# Editing a nanobody against a Coprococcus comes helix-turn-helix protein

The starting design was a 113-residue nanobody (VHH), modelled against a DNA-binding helix-turn-helix protein from Coprococcus comes. Every structure and outcome here is a computed view of the interface, and none is a lab result.

Target sequence: MCIITFYGKQYLSMKILLSKIMYEHNLSIRQVALICGLSPATIQKVMKEGSNPTIRTLAMISKGLKVPITDLFDLEE

Starting nanobody: EVQLVESGGGVVQPGGSLRLSCVASRIIVSKSIMAWYRQTPGNQRDWLATIWRGGSTMYADSVKGRFTVSRDNAKNTVYLQMNSLRPEDTALYYCRDLKYDYWGQGTLVTVSS

Co-folded model of the target and the binder:
Amino acid sequence: MCIITFYGKQYLSMKILLSKIMYEHNLSIRQVALICGLSPATIQKVMKEGSNPTIRTLAMISKGLKVPITDLFDLEE
Amino acid sequence: EVQLVESGGGVVQPGGSLRLSCVASRIIVSKSIMAWYRQTPGNQRDWLATIWRGGSTMYADSVKGRFTVSRDNAKNTVYLQMNSLRPEDTALYYCRDLKYDYWGQGTLVTVSS
């Protein structure tokens, strides 16, 4: 038995929390885009499952919404 | 098992004040996104306030300026200070760990003369 084995999930899985934050705080895509100075398309892209936004994009969202940047994502093991 | 226990509800006159407490076990409130909601019969729970892990706060328009969320990390407790209460604030009040969806059982606030 010579199998290339993966030693568990050593890759960090990043979960972006923007969609949940918007739903729970009654914020629309248009409102977030306007407040953060980003396009609605950019907000939609960040909201998608499995998105990988840049630190700059997360920082702009953090500043606009006044949400700590560390509360915009979670690292899953 | 995570538990959230609300207390401090009661009957208060319009214009009065009340402070609700939410004591958490098996989670650390300073490392959690904690929120307050309320529910009237026949309606969904309405979001009121959030305290983020870094301590900043966010409020629904309906309560902004009247309600203040805070926490005491040493007591692992989240508070909701409610001022200038109105009859429409009568509801069952819940605290919640927003990320993991843990909910308390609620504490009843009644605002009537």

Numbering runs sequentially along each chain, without an antibody scheme. The nanobody's Trp52, in CDR2, lay across target Ile21, His25, Val67, Pro68 and Asp71. Binder Trp47, Thr50 and Met58 also met target His25, while binder Ile33 and Arg53 engaged target Asp71. From CDR3, Arg96, Lys99 and Asp101 formed salt bridges with target Glu24, Asp74 and Lys20, respectively, although Arg96 also sat near the like-charged Lys20. Framework Tyr37 hydrogen-bonded to target Glu24.

Each mutant was built on, and compared with, the best design so far: the incumbent.

## Ile33Leu

Ile33, in CDR1, packed against target Asp71. Once Ile33Leu was introduced, the nanobody became a weaker binder in the prediction. Leucine still touched Asp71, so the contacts offered no explanation, though moving the side chain's branch point may have spoiled the fit. The starting design stayed.

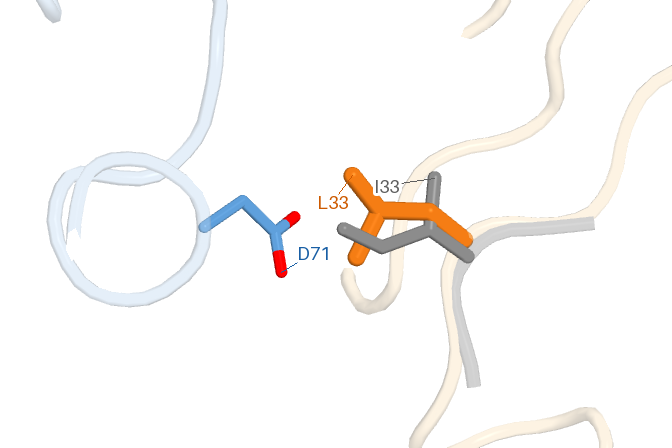
Ile33Leu beside target Asp71, with the old side chain in gray, the new one in orange and target residues in blue. Only one of the repeated predictions is pictured each time, with dashes for its possible hydrogen bonds; the description keeps to bonds found in a majority of the models.

## Ile33Val/Leu98Gly

Ile33 rested on target Asp71, and CDR3's Leu98 on target Glu24. The predicted outcome was a binder looser than the incumbent. Val33 only grazed Asp71, and Gly98 only grazed target Lys20. Binder Ser56 gained a hydrogen bond to the target's Lys66 backbone, but Tyr37 lost its bond to Glu24 and Lys99 its salt bridge to target Asp74. Shrinking both side chains probably removed useful packing.

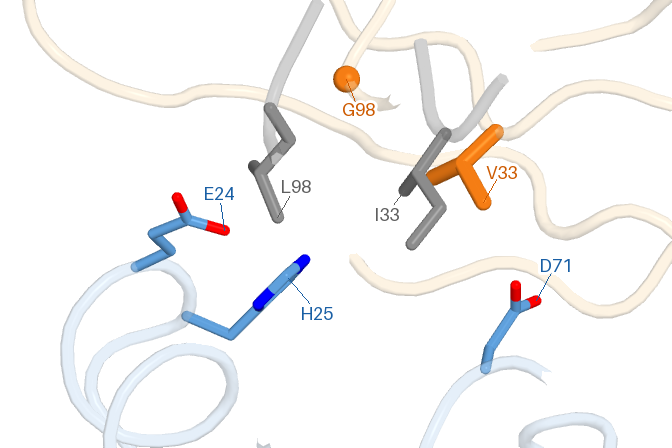
Ile33Val/Leu98Gly with target Glu24, His25 and Asp71.

## Gly54Phe

Gly54, in CDR2, just brushed target Pro68 and Asp71. With Gly54Phe, the prediction showed much looser binding. The mutant could not be placed reliably on the target, perhaps because a phenyl ring needs more room than this part of the loop had.

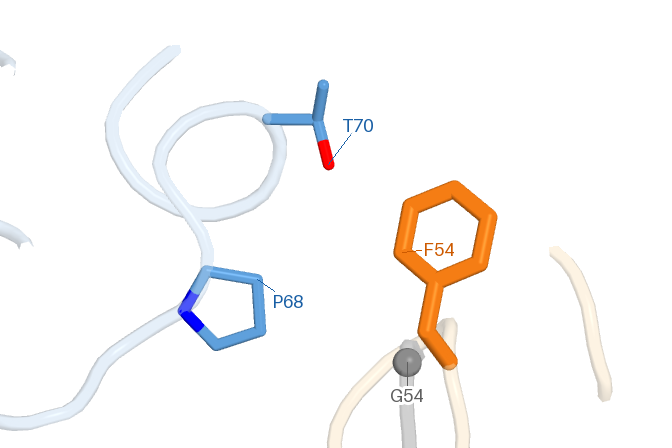
Gly54Phe near target Pro68 and Thr70.

## Leu98Glu/Lys99Leu

Leu98 lay against target Glu24, while Lys99 touched target Asp74 and formed a salt bridge with it. Once both edits were in, the nanobody became a far weaker predicted binder, with no dependable binding mode. Placing an acid beside Glu24 and removing Asp74's positive partner could each have hurt.

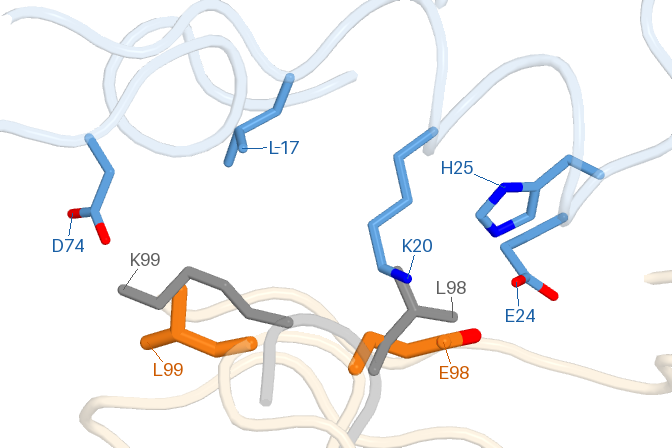
Leu98Glu/Lys99Leu laid onto the earlier design's pose, with target Lys20, Glu24, His25 and Asp74.

## Arg53Gln/Asp101Trp

CDR2's Arg53 packed against target Asp71, paired with its charge and hydrogen-bonded to it through the binder's main chain. It also bonded to the target's Thr70 backbone. Asp101 paired with target Lys20. This mutant came out far looser than the incumbent in the model, and its position was uncertain. Neither replacement can form a salt bridge, a plausible cause, though the blame could not be divided.

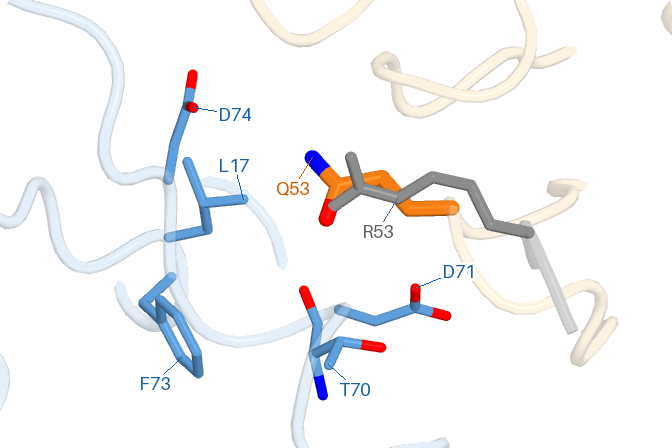
The Arg53Gln edit with target Thr70, Asp71, Phe73 and Asp74.

## Arg53Lys/Gly54Glu

Arg53 held target Thr70 and Asp71, and Gly54 sat lightly by target Pro68 and Asp71. On introducing Arg53Lys/Gly54Glu, we saw much looser predicted binding and no trustworthy pose. Lysine keeps the charge but lacks arginine's flat, multi-donor tip, and Glu54 would bring an acid near Asp71. Either might have been enough.

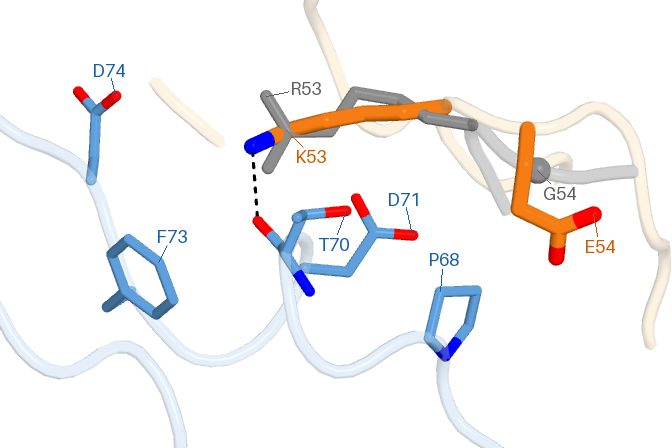
Arg53Lys/Gly54Glu with target Pro68, Thr70, Asp71 and Asp74.

## Leu98Met

Leu98 packed against Glu24 on a target helix. Once Leu98Met was introduced, the nanobody became a tighter predicted binder. Met98 reached both Glu24 and target His25. Binder Ser56 bonded to the target's Lys66 backbone, and binder Met58 picked up target Leu65. Tyr37 lost its hydrogen bond to Glu24, and Arg53 lost its backbone-mediated bonds with target Thr70 and Asp71. The broader packing apparently outweighed those losses, and this mutant became the incumbent.

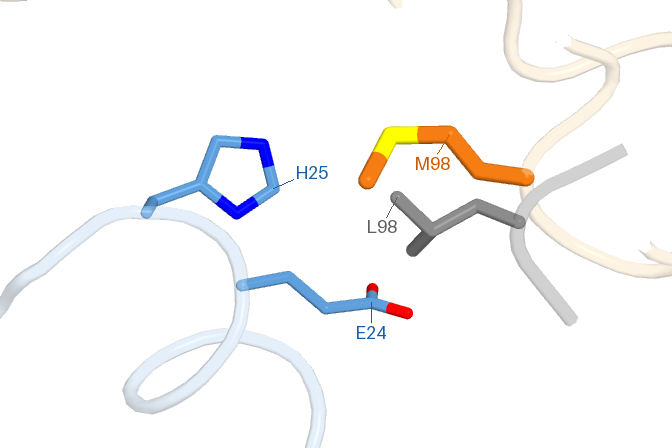
Leu98Met with target Glu24 and His25.

## Lys99Arg

Lys99 formed a salt bridge with Asp74, in a target loop. The computed result for Lys99Arg was a binder far looser than the incumbent. Arg99 kept that salt bridge, so the contacts did not account for the drop. Preserving the charge was evidently insufficient, and the Leu98Met design remained.

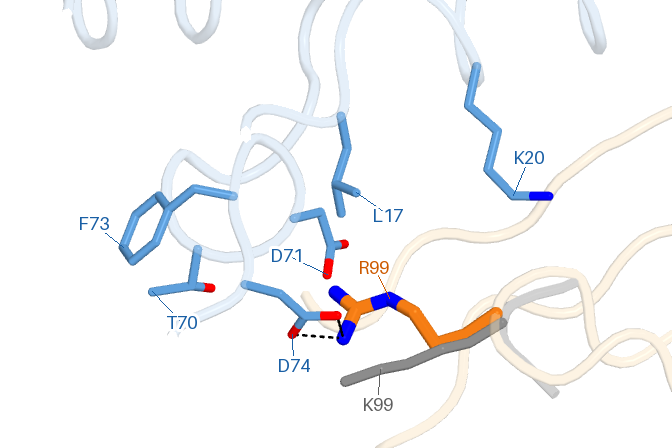
Lys99Arg with target Leu17, Lys20, Asp71 and Asp74.

## Thr50Pro/Arg53Tyr

Thr50, in CDR2, hydrogen-bonded to target His25, and Arg53 packed and paired with target Asp71. With these edits, the model showed much looser binding and settled on no convincing arrangement. Proline removes the hydroxyl and can distort a strand, while tyrosine removes the positive charge, so both were suspects.

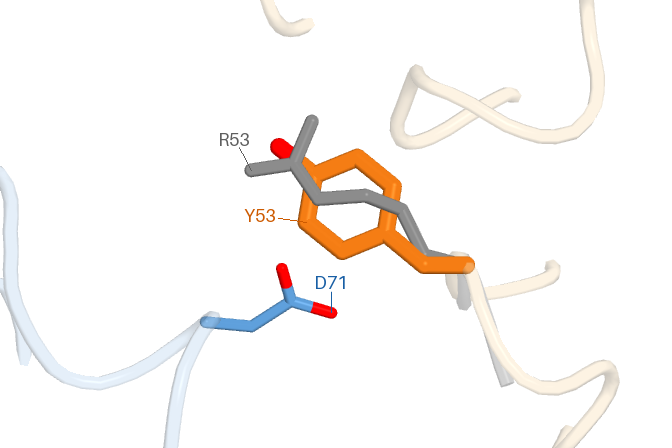
The Arg53Tyr edit laid onto the earlier design's pose, beside target Asp71.

## Met58Asp/Met98Tyr

CDR2's Met58 touched target His25 and Leu65, and Met98 touched target Glu24 and His25. Once Met58Asp/Met98Tyr was introduced, the nanobody became a much weaker predicted binder, without a reliable pose. A short acid would be a poor partner for Leu65, and a rigid ring may not have fitted where methionine could bend.

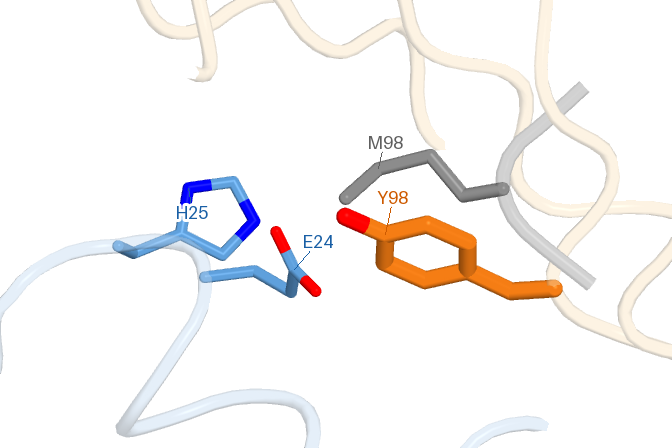
The Met98Tyr edit with target Glu24 and His25.

## Arg53His

Arg53 lay against target Asp71 and formed a salt bridge with it. Arg53His was predicted to bind far more loosely than the incumbent, and could not be positioned with confidence. With no accompanying edit, this pointed directly to Arg53. Histidine is shorter and mostly neutral, so it probably could not replace arginine's long, charged reach.

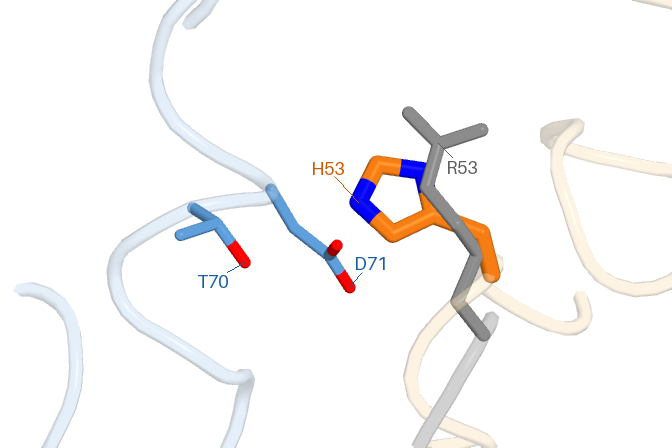
Arg53His with target Thr70 and Asp71.

## Ile33Arg

Ile33 still packed against target Asp71. On introducing Ile33Arg, we saw much looser modelled binding. Arg33 touched Asp71 but also approached the positive target Lys20, and binder Asp101 ended up near the negative target Glu24. Arg53 gained a main-chain bond to Asp71 and a salt bridge with target Asp74, while Lys99 lost its own bridge to Asp74 and Met58 left target Leu65. Repulsion and extra bulk likely outweighed the gains.

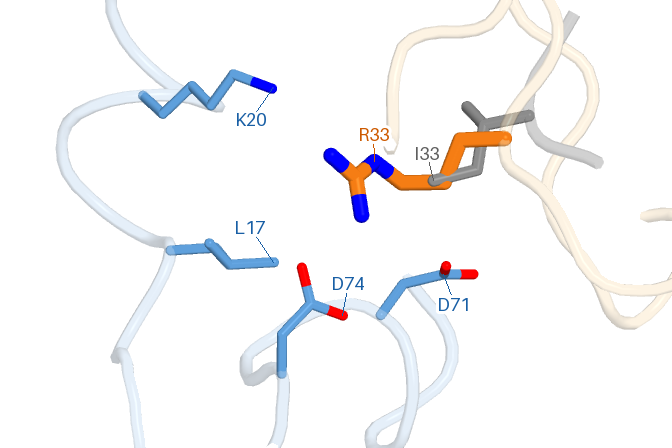
Ile33Arg with target Leu17, Lys20, Asp71 and Asp74.

## Ser32Lys/Met98Ile

Ser32, in CDR1, had no persistent target contact, while Met98 lay on target Glu24 and His25. Once Ser32Lys/Met98Ile was introduced, the nanobody became a tighter predicted binder and took over as incumbent.

Lys32 made no lasting contact either, and Ile98 packed against Glu24 alone. Tyr37 recovered its hydrogen bond to Glu24. Arg53 regained its main-chain bond to target Asp71 and added one to the target's Phe73 backbone. Ser56 let go of target Lys66, and Met58 of His25 and target Leu65. The nanobody may have reseated in favor of these polar contacts, but neither edit could be credited separately.

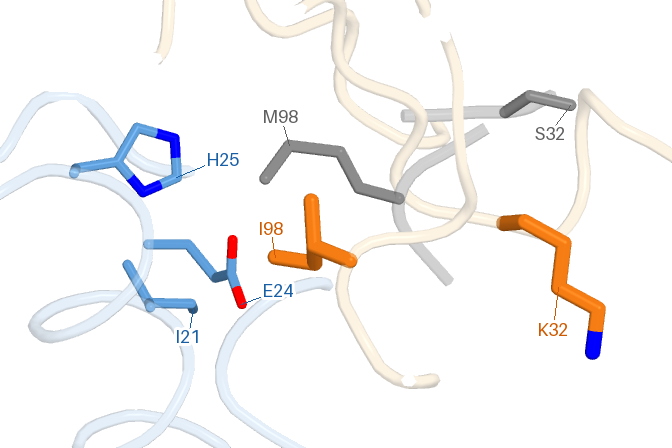
Ser32Lys/Met98Ile, shown with target Ile21, Glu24 and His25.

## Ile33Phe

Ile33 again rested on target Asp71. The predicted outcome of Ile33Phe was a binder far looser than the incumbent. Phe33 touched target Leu17 as well as Asp71, and Met58 returned to target His25, so lost contacts did not explain it. Together with the other edits here, this suggested a site particular about isoleucine's size and shape.

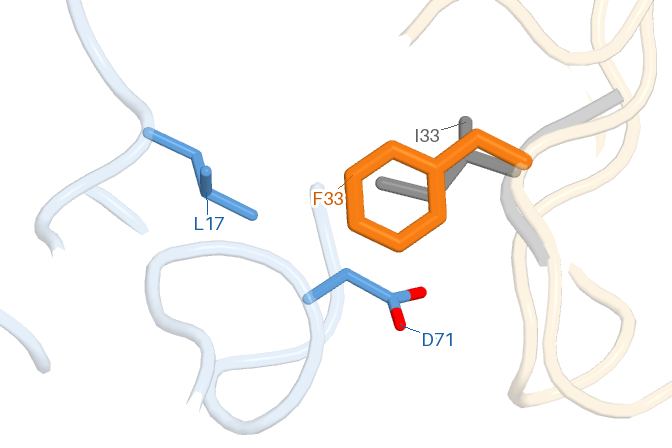
Ile33Phe with target Leu17 and Asp71.

## Ile28Asp/Lys32Ser

Neither Ile28 nor Lys32, both in CDR1, kept a contact with the target. With Ile28Asp/Lys32Ser, the prediction showed looser binding. The replacements made no regular contact either, leaving no direct explanation. A changed loop shape or a more negative charge near an acidic target patch might have mattered, but the paired edits did not isolate Lys32. The incumbent kept Ile28 and Lys32.

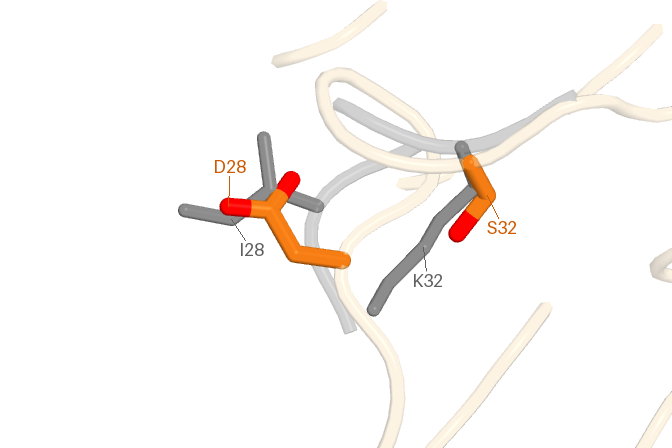
Ile28Asp/Lys32Ser, with no target residue close enough to be drawn.

## Arg53Phe/Ser56Met

By now, Arg53 formed salt bridges with target Asp71 and Asp74, packed and hydrogen-bonded with Asp71, and bonded to the target backbone at Thr70 and Phe73. Ser56, in CDR2, skimmed target Pro68. Once both were replaced, the nanobody became a far weaker predicted binder with no credible pose. Phenylalanine offers neither charge nor side-chain donors, which probably mattered, though Met56 may have contributed.

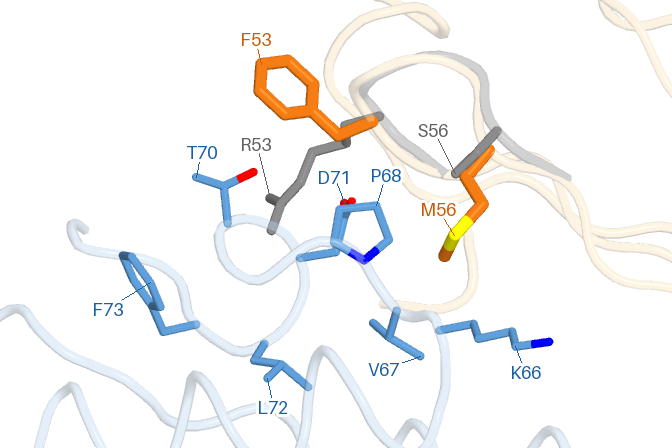
Arg53Phe/Ser56Met laid onto the earlier design's pose, with target Pro68, Thr70, Asp71 and Phe73.

## Arg96Tyr

Arg96 paired with target Glu24 while sitting near the like-charged target Lys20. Arg96Tyr came out far looser than the incumbent in the model. Tyr96 packed against Glu24 and hydrogen-bonded to it, Tyr37 gained a bond to that residue's backbone, and Lys99 packed against target Asp74. The salt bridge was apparently worth more than these neutral contacts and the relief from repulsion.

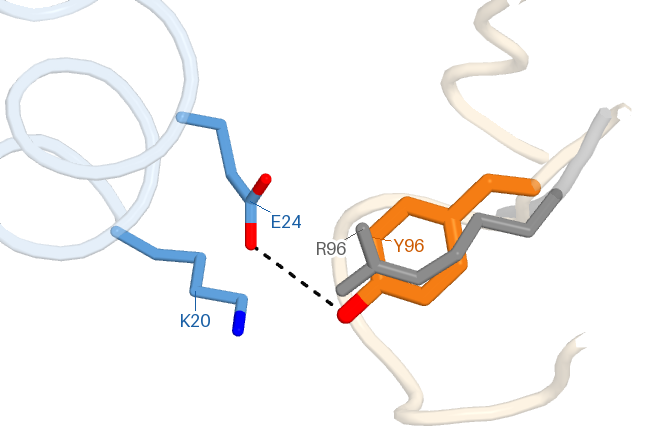
Arg96Tyr with target Lys20 and Glu24.

## Gly54Ala

Gly54 made only glancing contact with target Asp71. On introducing Gly54Ala, we saw tighter predicted binding. Ala54 packed against target Pro68, and its main chain hydrogen-bonded to Asp71. A methyl group probably filled a space too small for phenylalanine, and may have steadied the loop. This edit was kept.

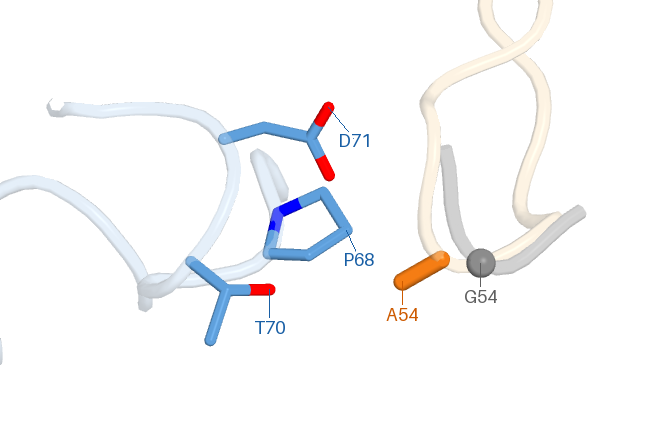
Gly54Ala with target Pro68, Thr70 and Asp71.

## What this target wants from a binder

The best design carried Ser32Lys/Gly54Ala/Leu98Ile relative to the start. Its predicted binding was far better, and its interface was modelled with confidence.

Final nanobody: EVQLVESGGGVVQPGGSLRLSCVASRIIVSKKIMAWYRQTPGNQRDWLATIWRAGSTMYADSVKGRFTVSRDNAKNTVYLQMNSLRPEDTALYYCRDIKYDYWGQGTLVTVSS

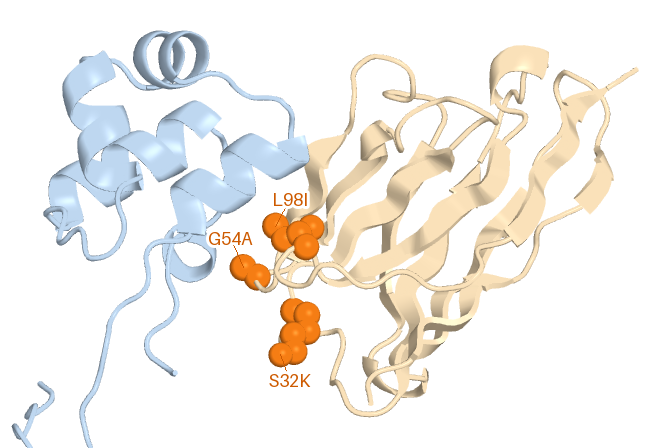
The whole final complex, with the target in pale blue, the binder in pale orange and side chains that differ from the start as orange spheres.

The predictions favored positive side chains facing the target's acids: Arg53 at Asp71 and Asp74, Arg96 at Glu24, and Lys99 at Asp74. Arg53 also bonded to nearby target backbone, and every mutant lacking it fared far worse. Binder Trp52 spanned target Ile21, His25, Val67, Pro68 and Asp71, supported by Trp47 and Thr50 at His25 and Tyr37 at Glu24, although none of these was edited alone.

For packing, the predictions favored isoleucine at binder position 33 against target Asp71, a small alanine at 54 against target Pro68, and a medium-sized hydrophobic residue at 98 against target Glu24. Methionine beat leucine there, while isoleucine's advantage came only in company with Lys32.

The predictions argued against aromatic bulk at binder positions 33 and 54, arginine at 33 near target Lys20, and trading salt bridges for neutral contacts. Acids placed near target Glu24 or Asp71 also looked unfavorable, though only in paired edits. Even the conservative Ile33Leu and Lys99Arg lowered predicted binding, suggesting that this surface needed the exact side-chain shape as well as matching chemistry.